Designing a minibinder for a Phenylobacterium methyltransferase

The surface to be covered lies on a class I SAM-dependent methyltransferase from Phenylobacterium sp. It combines glycine-rich loops, dotted with prolines and aromatic residues, with helices bearing several positive charges.

Target sequence: MSSVEETIAIARAAWREADALRLAASPLGAMGEWVRSGRAPPLAWFEAADFGTVRKAFNREWGFAIPCAEAVDALARLGPLLEVGAGSGYWSAILAAAGCDVIATDALAEGNIGYGFHAGRHFAVRQMTAVEAVRAFPHRAVLCSWPTPGEPWALGAARCAKNVFALVGEPKGGVTGSPGLYRYLATRFDLAHTVAIPQFPGSRDALSVYRRR

The starting binder, 94 residues long: MSDEVVLKVKQNEDGSLTVDPESETDDEELGRLVRENPQDIYDLVRKAVFLSDYLPDEVILNPPGGLVATFRKFDDGDYPYEVKLRKYSEDDDD

Modelled complex:
């Protein structure tokens, strides 16, 4: 390794450590405690908090959408869950700690979105495509948190979902999923209810629970 | 093709966006829809630029108002991001 390459590697390690410290000192620093207990703060708590500056650190350690008590409770009422596109598994982890019967799946064995987190880091995540997963567990309510922008795999899952498709993301003007997903949900499912969740600045994230017609 | 609005975009050092003044806006109906929803379009593009390290070089996004956006990232140029906006159609059902 050249002196320049070594210097760059040291700087990157220092940035990751600084990001971890900033996250730990932020309101989102308690995410690990929430995951272990199955209990996140209510939405109102997040409205008083300033967490926009730790978005990249949160993306690196956990993922994209922020769970709150109301969302965990709403998902827990759906019965046995199947998460597709689980990433690090943190939604399944908090749900399992809250007492939900949940199976987490992701097509990638290692979820590297350029920030170093991996599939299964916070919960056991089975390597399966979304379609494979829904077909293997057809009686579970499907949870899809922050489907990959522009990718059709969440639509594939929705087409196979028998009863419930719970989306954490931006169904009304955003980057999550693909346009075909939202058209399919609008034509084949009823939006049973929406649960507000915390939002990073500019995000329109919500939990949207769809039930097949 | 004549049913598209094409925006060429760069990100400034402060994180704000600048749209190339020579961006194409020749569809009057679609151009009006974009002008009537400027903050929604700006927020979508800003988010796509923020996430561009995670996105393919070309990706389809979901702006509000019955629109579809194709986001592209180029390796060079003064305006390395391109957003093509058009009305949603049945071809977008995947």
């Amino acid at each position: 390794m050249s002196s320049v390459e070594e210097t760059i590697a040291i700087a990157r390690a220092a940035w990751r450590e600084a990001d971890a410290l900033r996250l730990a000192a932020s309101p989102l620093g308690a995410m690990g405690e929430w995951v272990r207990s199955g209990r996140a703060p209510p939405l109102a708590w997040f409205e008083a908090a300033d967490f926009g500056t730790v978005r990249k650190a949160f993306n690196r350690e956990w993922g994209f959408a922020i769970p709150c008590a109301e969302a965990v409770d709403a998902l827990a009422r759906l019965g046995p869950l199947l998460e597709v596109g689980a990433g690090s598994g943190y939604w399944s982890a908090i749900l399992a700690a809250a007492g939900c019967d949940v199976i987490a799946t992701d097509a990638l064995a290692e979820g590297n979105i350029g920030y170093g987190f991996h599939a299964g880091r916070h919960f056991a995540v089975r390597q399966m495509t979304a379609v494979e997963a829904v077909r293997a567990f057809p009686h579970r309510a499907v949870l899809c948190s922050w489907p990959t922008p522009g990718e059709p795999w969440a639509l594939g899952a929705a087409r196979c979902a028998k009863n419930v498709f719970a989306l954490v993301g931006e169904p009304k003007g955003g980057v999550t999923g693909s346009p075909g997903l939202y058209r399919y949900l609008a034509t084949r499912f009823d939006l049973a209810h929406t649960v507000a969740i915390p939002q990073f600045p500019g995000s329109r994230d919500a939990l949207s629970v769809y039930r097949r017609r | 093709m004549s049913d598209e609005v094409v925006l060429k975009v760069k990100q400034n050092e402060d994180g704000s966006l600048t749209v190339d003044p020579e961006s194409e806006t020749d569809d009057e109906e679609l151009g009006r829809l974009v002008r009537e929803n400027p903050q929604d379009i700006y927020d979508l593009v800003r988010k796509a630029v923020f996430l561009s390290d995670y996105l393919p070089d070309e990706v389809i996004l979901n702006p509000p108002g019955g629109l579809v956006a194709t986001f592209r990232k180029f390796d060079d140029g003064d305006y390395p991001y391109e957003v093509k906006l058009r009305k949603y159609s049945e071809d977008d059902d995947d």

Every structure and effect here comes from comparing computed models, and nothing is measured. The starting binder has no reliably predicted position on the target. It serves as the running best until a variant displaces it, and all mutations are in the binder.

What is your verdict on D40L, in the second helix, with Y88G, in a loop: help, hindrance or neither? Neither original residue has dependable contacts.

Result: A predicted hindrance, so both are dropped. Without a settled complex, contacts cannot explain why.

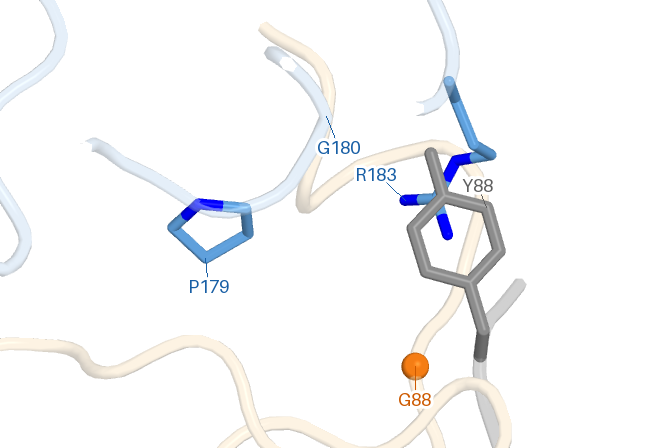
Y88G near target P179, G180 and R183, with the old side chain gray, the new one orange and target residues blue. In every panel, a dashed line is a polar contact in that particular model; some don't hold up in repeat predictions, and the text doesn't count them.

Would you keep or cut N62D with P64L, which add a charge and remove a proline at loop positions with no established partners?

Result: Cut; modelled binding worsens. The binder remains unplaced, leaving the cause unclear.

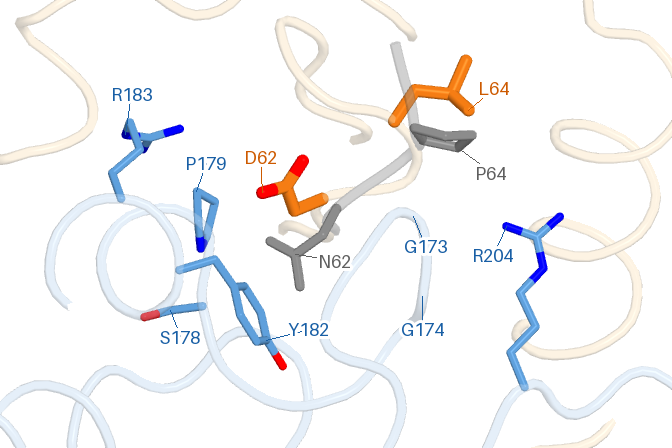
N62D and P64L near target G174, P179, Y182 and R204.

What would you expect from L61M, which gives another unplaced loop residue a more flexible hydrophobic side chain?

Result: Weaker predicted binding, with no trustworthy contacts to explain it. Leucine stays.

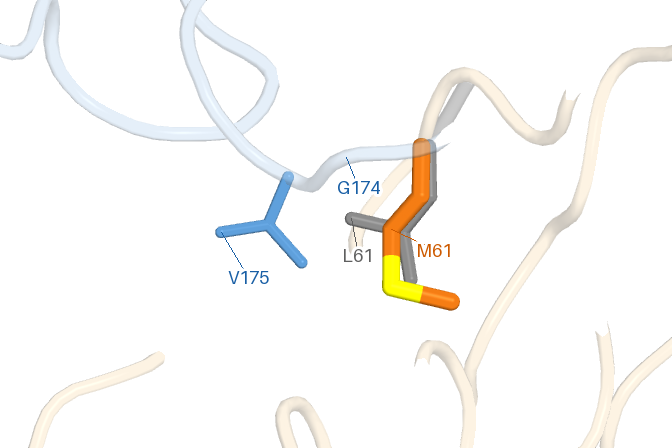
L61M near target G174 and V175.

Do Y54F, in the second helix, and L55F, in the adjoining loop, help or hinder? Neither old residue has a defined partner.

Result: A large predicted help, and this variant becomes the running best. The binder now settles with F54 against target K56, N59, R60, F64 and F117, and F55 against target P149. Losing a hydroxyl and adding a ring may both suit this partly nonpolar patch, but their contributions cannot be separated.

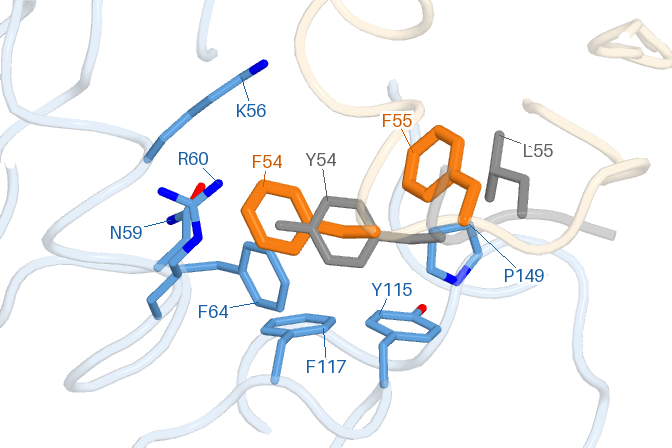
Y54F and L55F near target K56, N59, R60, F64, F117 and P149.

What is your call on V59P, replacing a loop valine that rests against target P149?

Result: Cut; computed binding is far worse. The binder loses its defined placement, perhaps because proline restricts the loop unfavorably in this sequence.

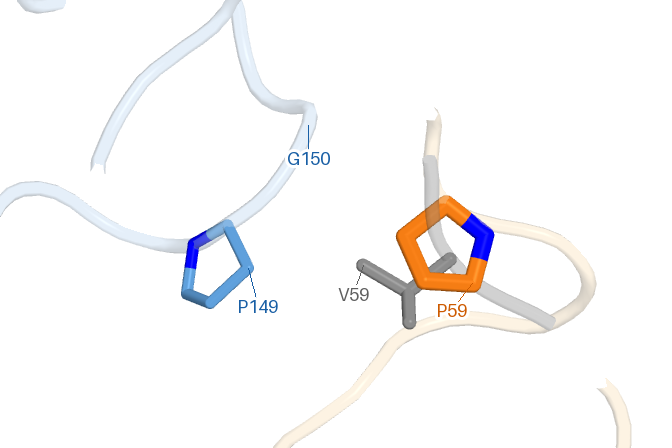
V59P near target P149 and G150.

What might D40E, L61I and D92N do together? Binder D40 forms a salt bridge with target R204, L61 touches target V175, and D92, in the tail, shares a backbone hydrogen bond with target G180.

Result: They greatly weaken predicted binding and are discarded. No reliable arrangement survives. Even conservative changes in length, branching or charge may upset the fit, though no single culprit emerges.

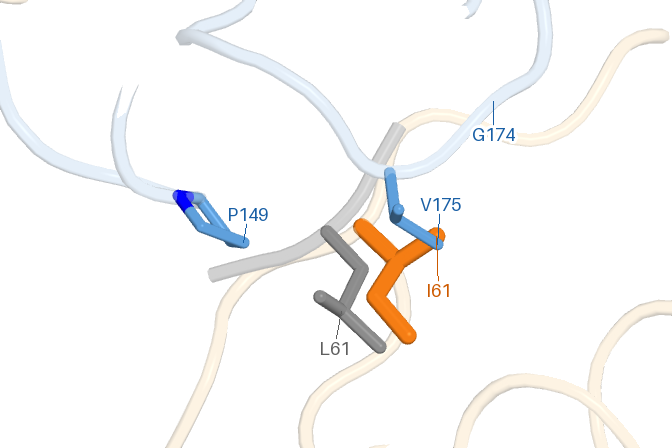
L61I near target P149, G174 and V175.

How would you judge the loop mutations I60T and G66D? Binder I60 touches target P179 and shares a backbone hydrogen bond with target G150, while binder G66 has no consistent partner.

Result: A predicted hindrance, so neither stays. T60 retains both contacts, D66 has no steady contact, and binder D94 gains one with target L155. These contacts do not explain the decline, although polar threonine may suit a proline ring less well.

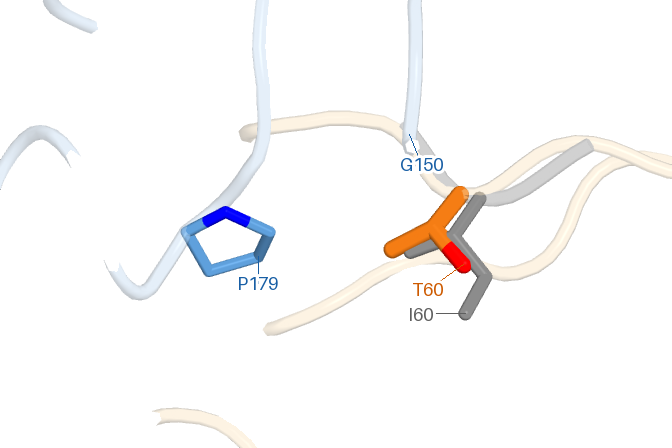
I60T near target G150 and P179.

Keep, cut or indifferent: L44F with D94S? On the second helix, L44 meets target G174, while the binder's terminal D94 grazes target L155 and R159.

Result: Indifferent; modelled binding is about level, and the running best stands. F44 still meets target G174, and S94 grazes target L155. Binder F55 and N62 gain contacts with target V175 and Y182, possibly offsetting those that F54 and I60 lose with target R60 and G150.

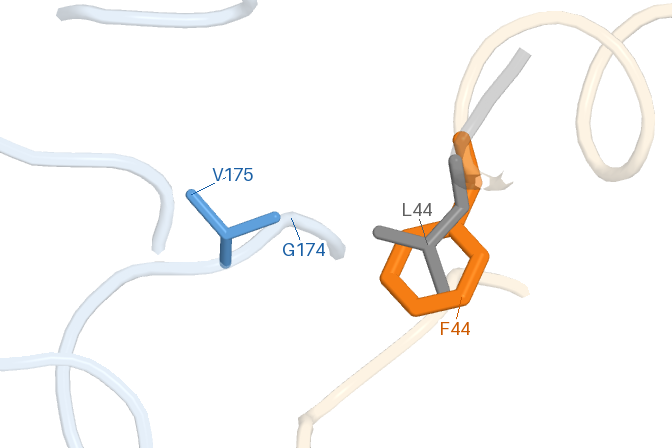
L44F near target G174 and V175.

What do you expect from F50D, V59P and F74S together? Helix residue F50 brushes target K56, V59 rests against target P149, and loop residue F74 makes no lasting contact.

Result: Stronger predicted binding, and all three join the running best. D50 and P59 keep their predecessors' contacts, while binder L51, F55 and P56 gain target R55, V175 and T148, respectively. Since V59P alone fares badly, its effect apparently depends on one or both accompanying mutations.

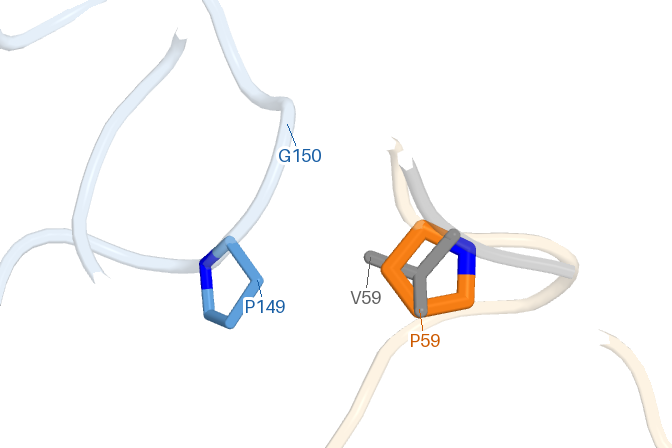
V59P alongside target P149 and G150.

Is D93Q a help, a hindrance or neither? This tail aspartate makes a salt bridge with target R183 and hydrogen-bonds through its backbone to target R159.

Result: A hindrance in the prediction, so aspartate stays. Q93 only skims target L155 and R159, suggesting that the negative charge helps hold the tail near these arginines.

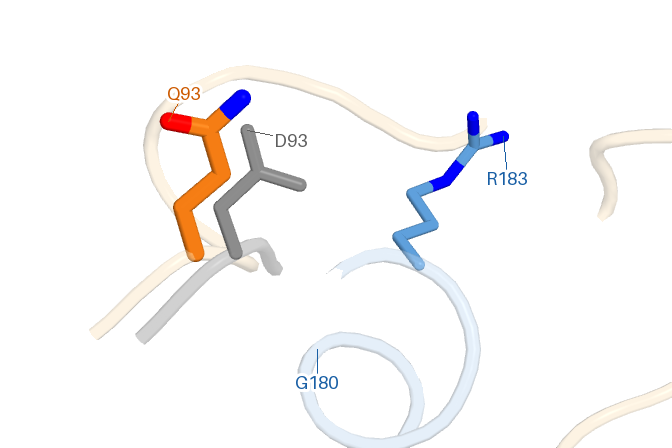
D93Q near target G180 and R183.

Would you keep L44A, K47P and D50F, all in the second helix? L44 touches target G174, and D50 brushes target K56. K47 lies against target V175, forms a salt bridge with target E170 and hydrogen-bonds to the backbone of target G202.

Result: Cut; predicted binding falls sharply, and the placement becomes uncertain. Proline removes lysine's charge and may distort the helix. However, the variant also shrinks residue 44 and again pairs F50 with P59, so blame cannot be assigned.

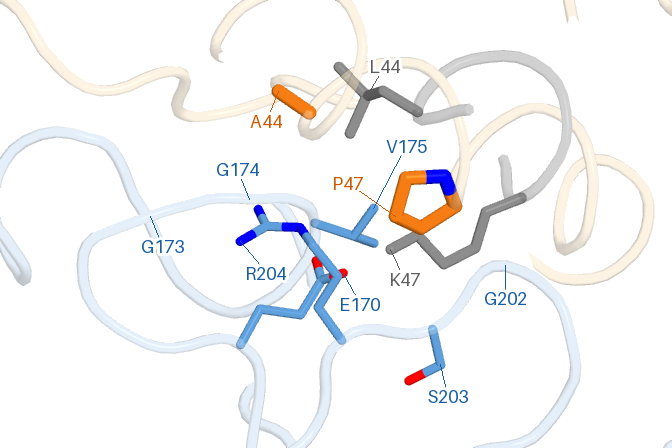
K47P and L44A near target E170, G174, V175 and G202.

What, if anything, should D53E do? It lengthens a helix side chain that forms a salt bridge with target K56.

Result: It strengthens computed binding and enters the running best. E53 lies against target K56 and forms salt bridges with both it and target R60, although binder F54 loses target F117. The extra reach probably lets one acid serve two positive charges.

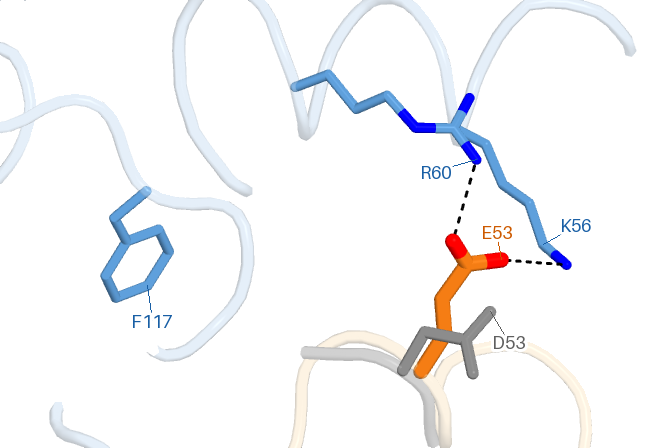
D53E near target K56, R60 and F117.

What is your verdict on L67Q with D94Q? Loop residue L67 has no regular partner, and D94 lightly touches target P152, L155 and R159.

Result: A predicted help, and both carry forward. Q67 remains unpartnered and Q94 only grazes target P152, so their own contacts explain little. Elsewhere, binder D43 gains packing against target G202 and R204, K47 nears the similarly charged target R204, and E53 loses its packing against target K56. The benefit may be indirect.

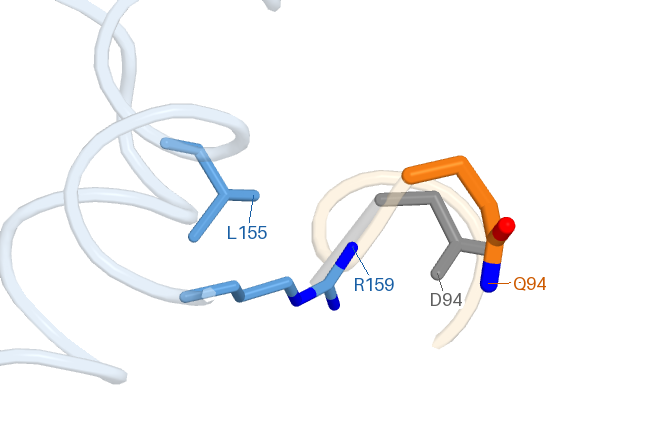
D94Q near target L155 and R159.

How would you call D40E, F54N and L61I? D40 pairs with target R204, L61 touches target V175, and F54 nestles among target N59, R60, F64, Y115 and G116.

Result: Cut; modelled binding worsens greatly, leaving no dependable placement. Losing the ring plausibly costs packing, but D40E and L61I also appear in an earlier steep decline, so F54N cannot be singled out.

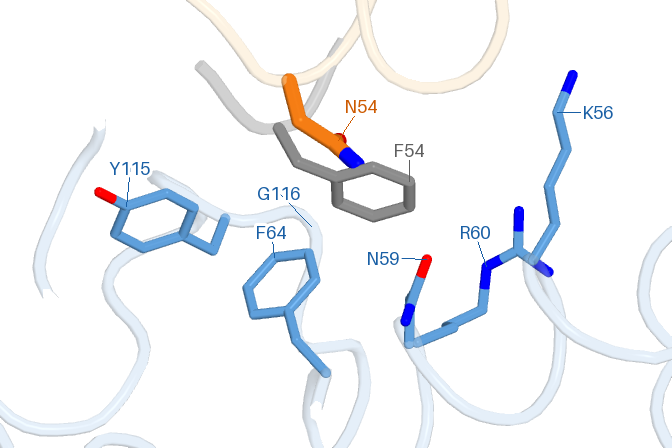
F54N near target N59, R60, F64, Y115 and G116.

What would D43Y and N62Y do to binding? Helix residue D43 contacts target G202 and forms a salt bridge with target R204. Loop residue N62 touches target Y182 and hydrogen-bonds to the backbone of target G174, T176 and G177.

Result: They weaken predicted binding greatly and are dropped. Y43 keeps target G202 but loses the salt bridge. Y62 retains its backbone bond to target G174 and meets target G150, S178 and P179, but the side-chain hydrogen bonds vanish. Contacts also shift elsewhere, and the new packing seemingly cannot replace the lost polar interactions.

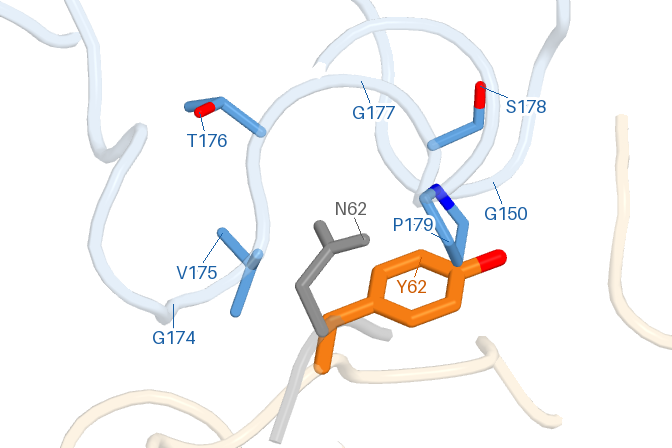
N62Y near target G150, G174, T176, G177, S178 and P179.

The best design overall carries F50D, D53E, Y54F, L55F, V59P, L67Q, F74S and D94Q. It has a confidently modelled interface and is predicted to bind far better than the start.

Its sequence: MSDEVVLKVKQNEDGSLTVDPESETDDEELGRLVRENPQDIYDLVRKAVDLSEFFPDEPILNPPGGQVATFRKSDDGDYPYEVKLRKYSEDDDQ

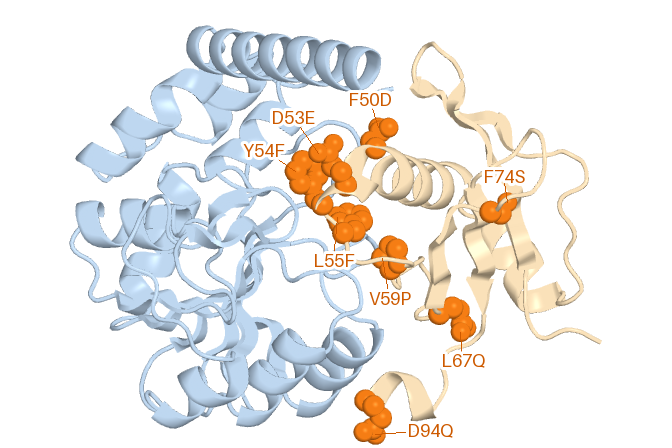
The final complex, with the target pale blue, the binder pale orange and side chains changed from the start as orange spheres.

What does this target want from a binder? The predictions favor phenylalanines at binder positions 54 and 55, the first beside target F64 and Y115, the second against target W146, P149 and V175. Along the second helix they favor complementary charges: glutamate at 53 for target K56 and R60, aspartates at 40 and 43 for target R204, and lysine at 47 for target E170. Of these choices, only the glutamate is tested alone.

In the binder's loops, the models prefer isoleucine at 60 against target P179, leucine at 61 against target V175, asparagine at 62 to hydrogen-bond with the target's backbone, and aspartate at 93 near its arginines. They caution against neutralizing that aspartate and against proline at 59 while phenylalanine occupies 50. On the less certain evidence of combined mutations, they also discourage proline within the contact helix, a small polar residue at 54, and bulky rings in place of the polar contacts at 43 and 62.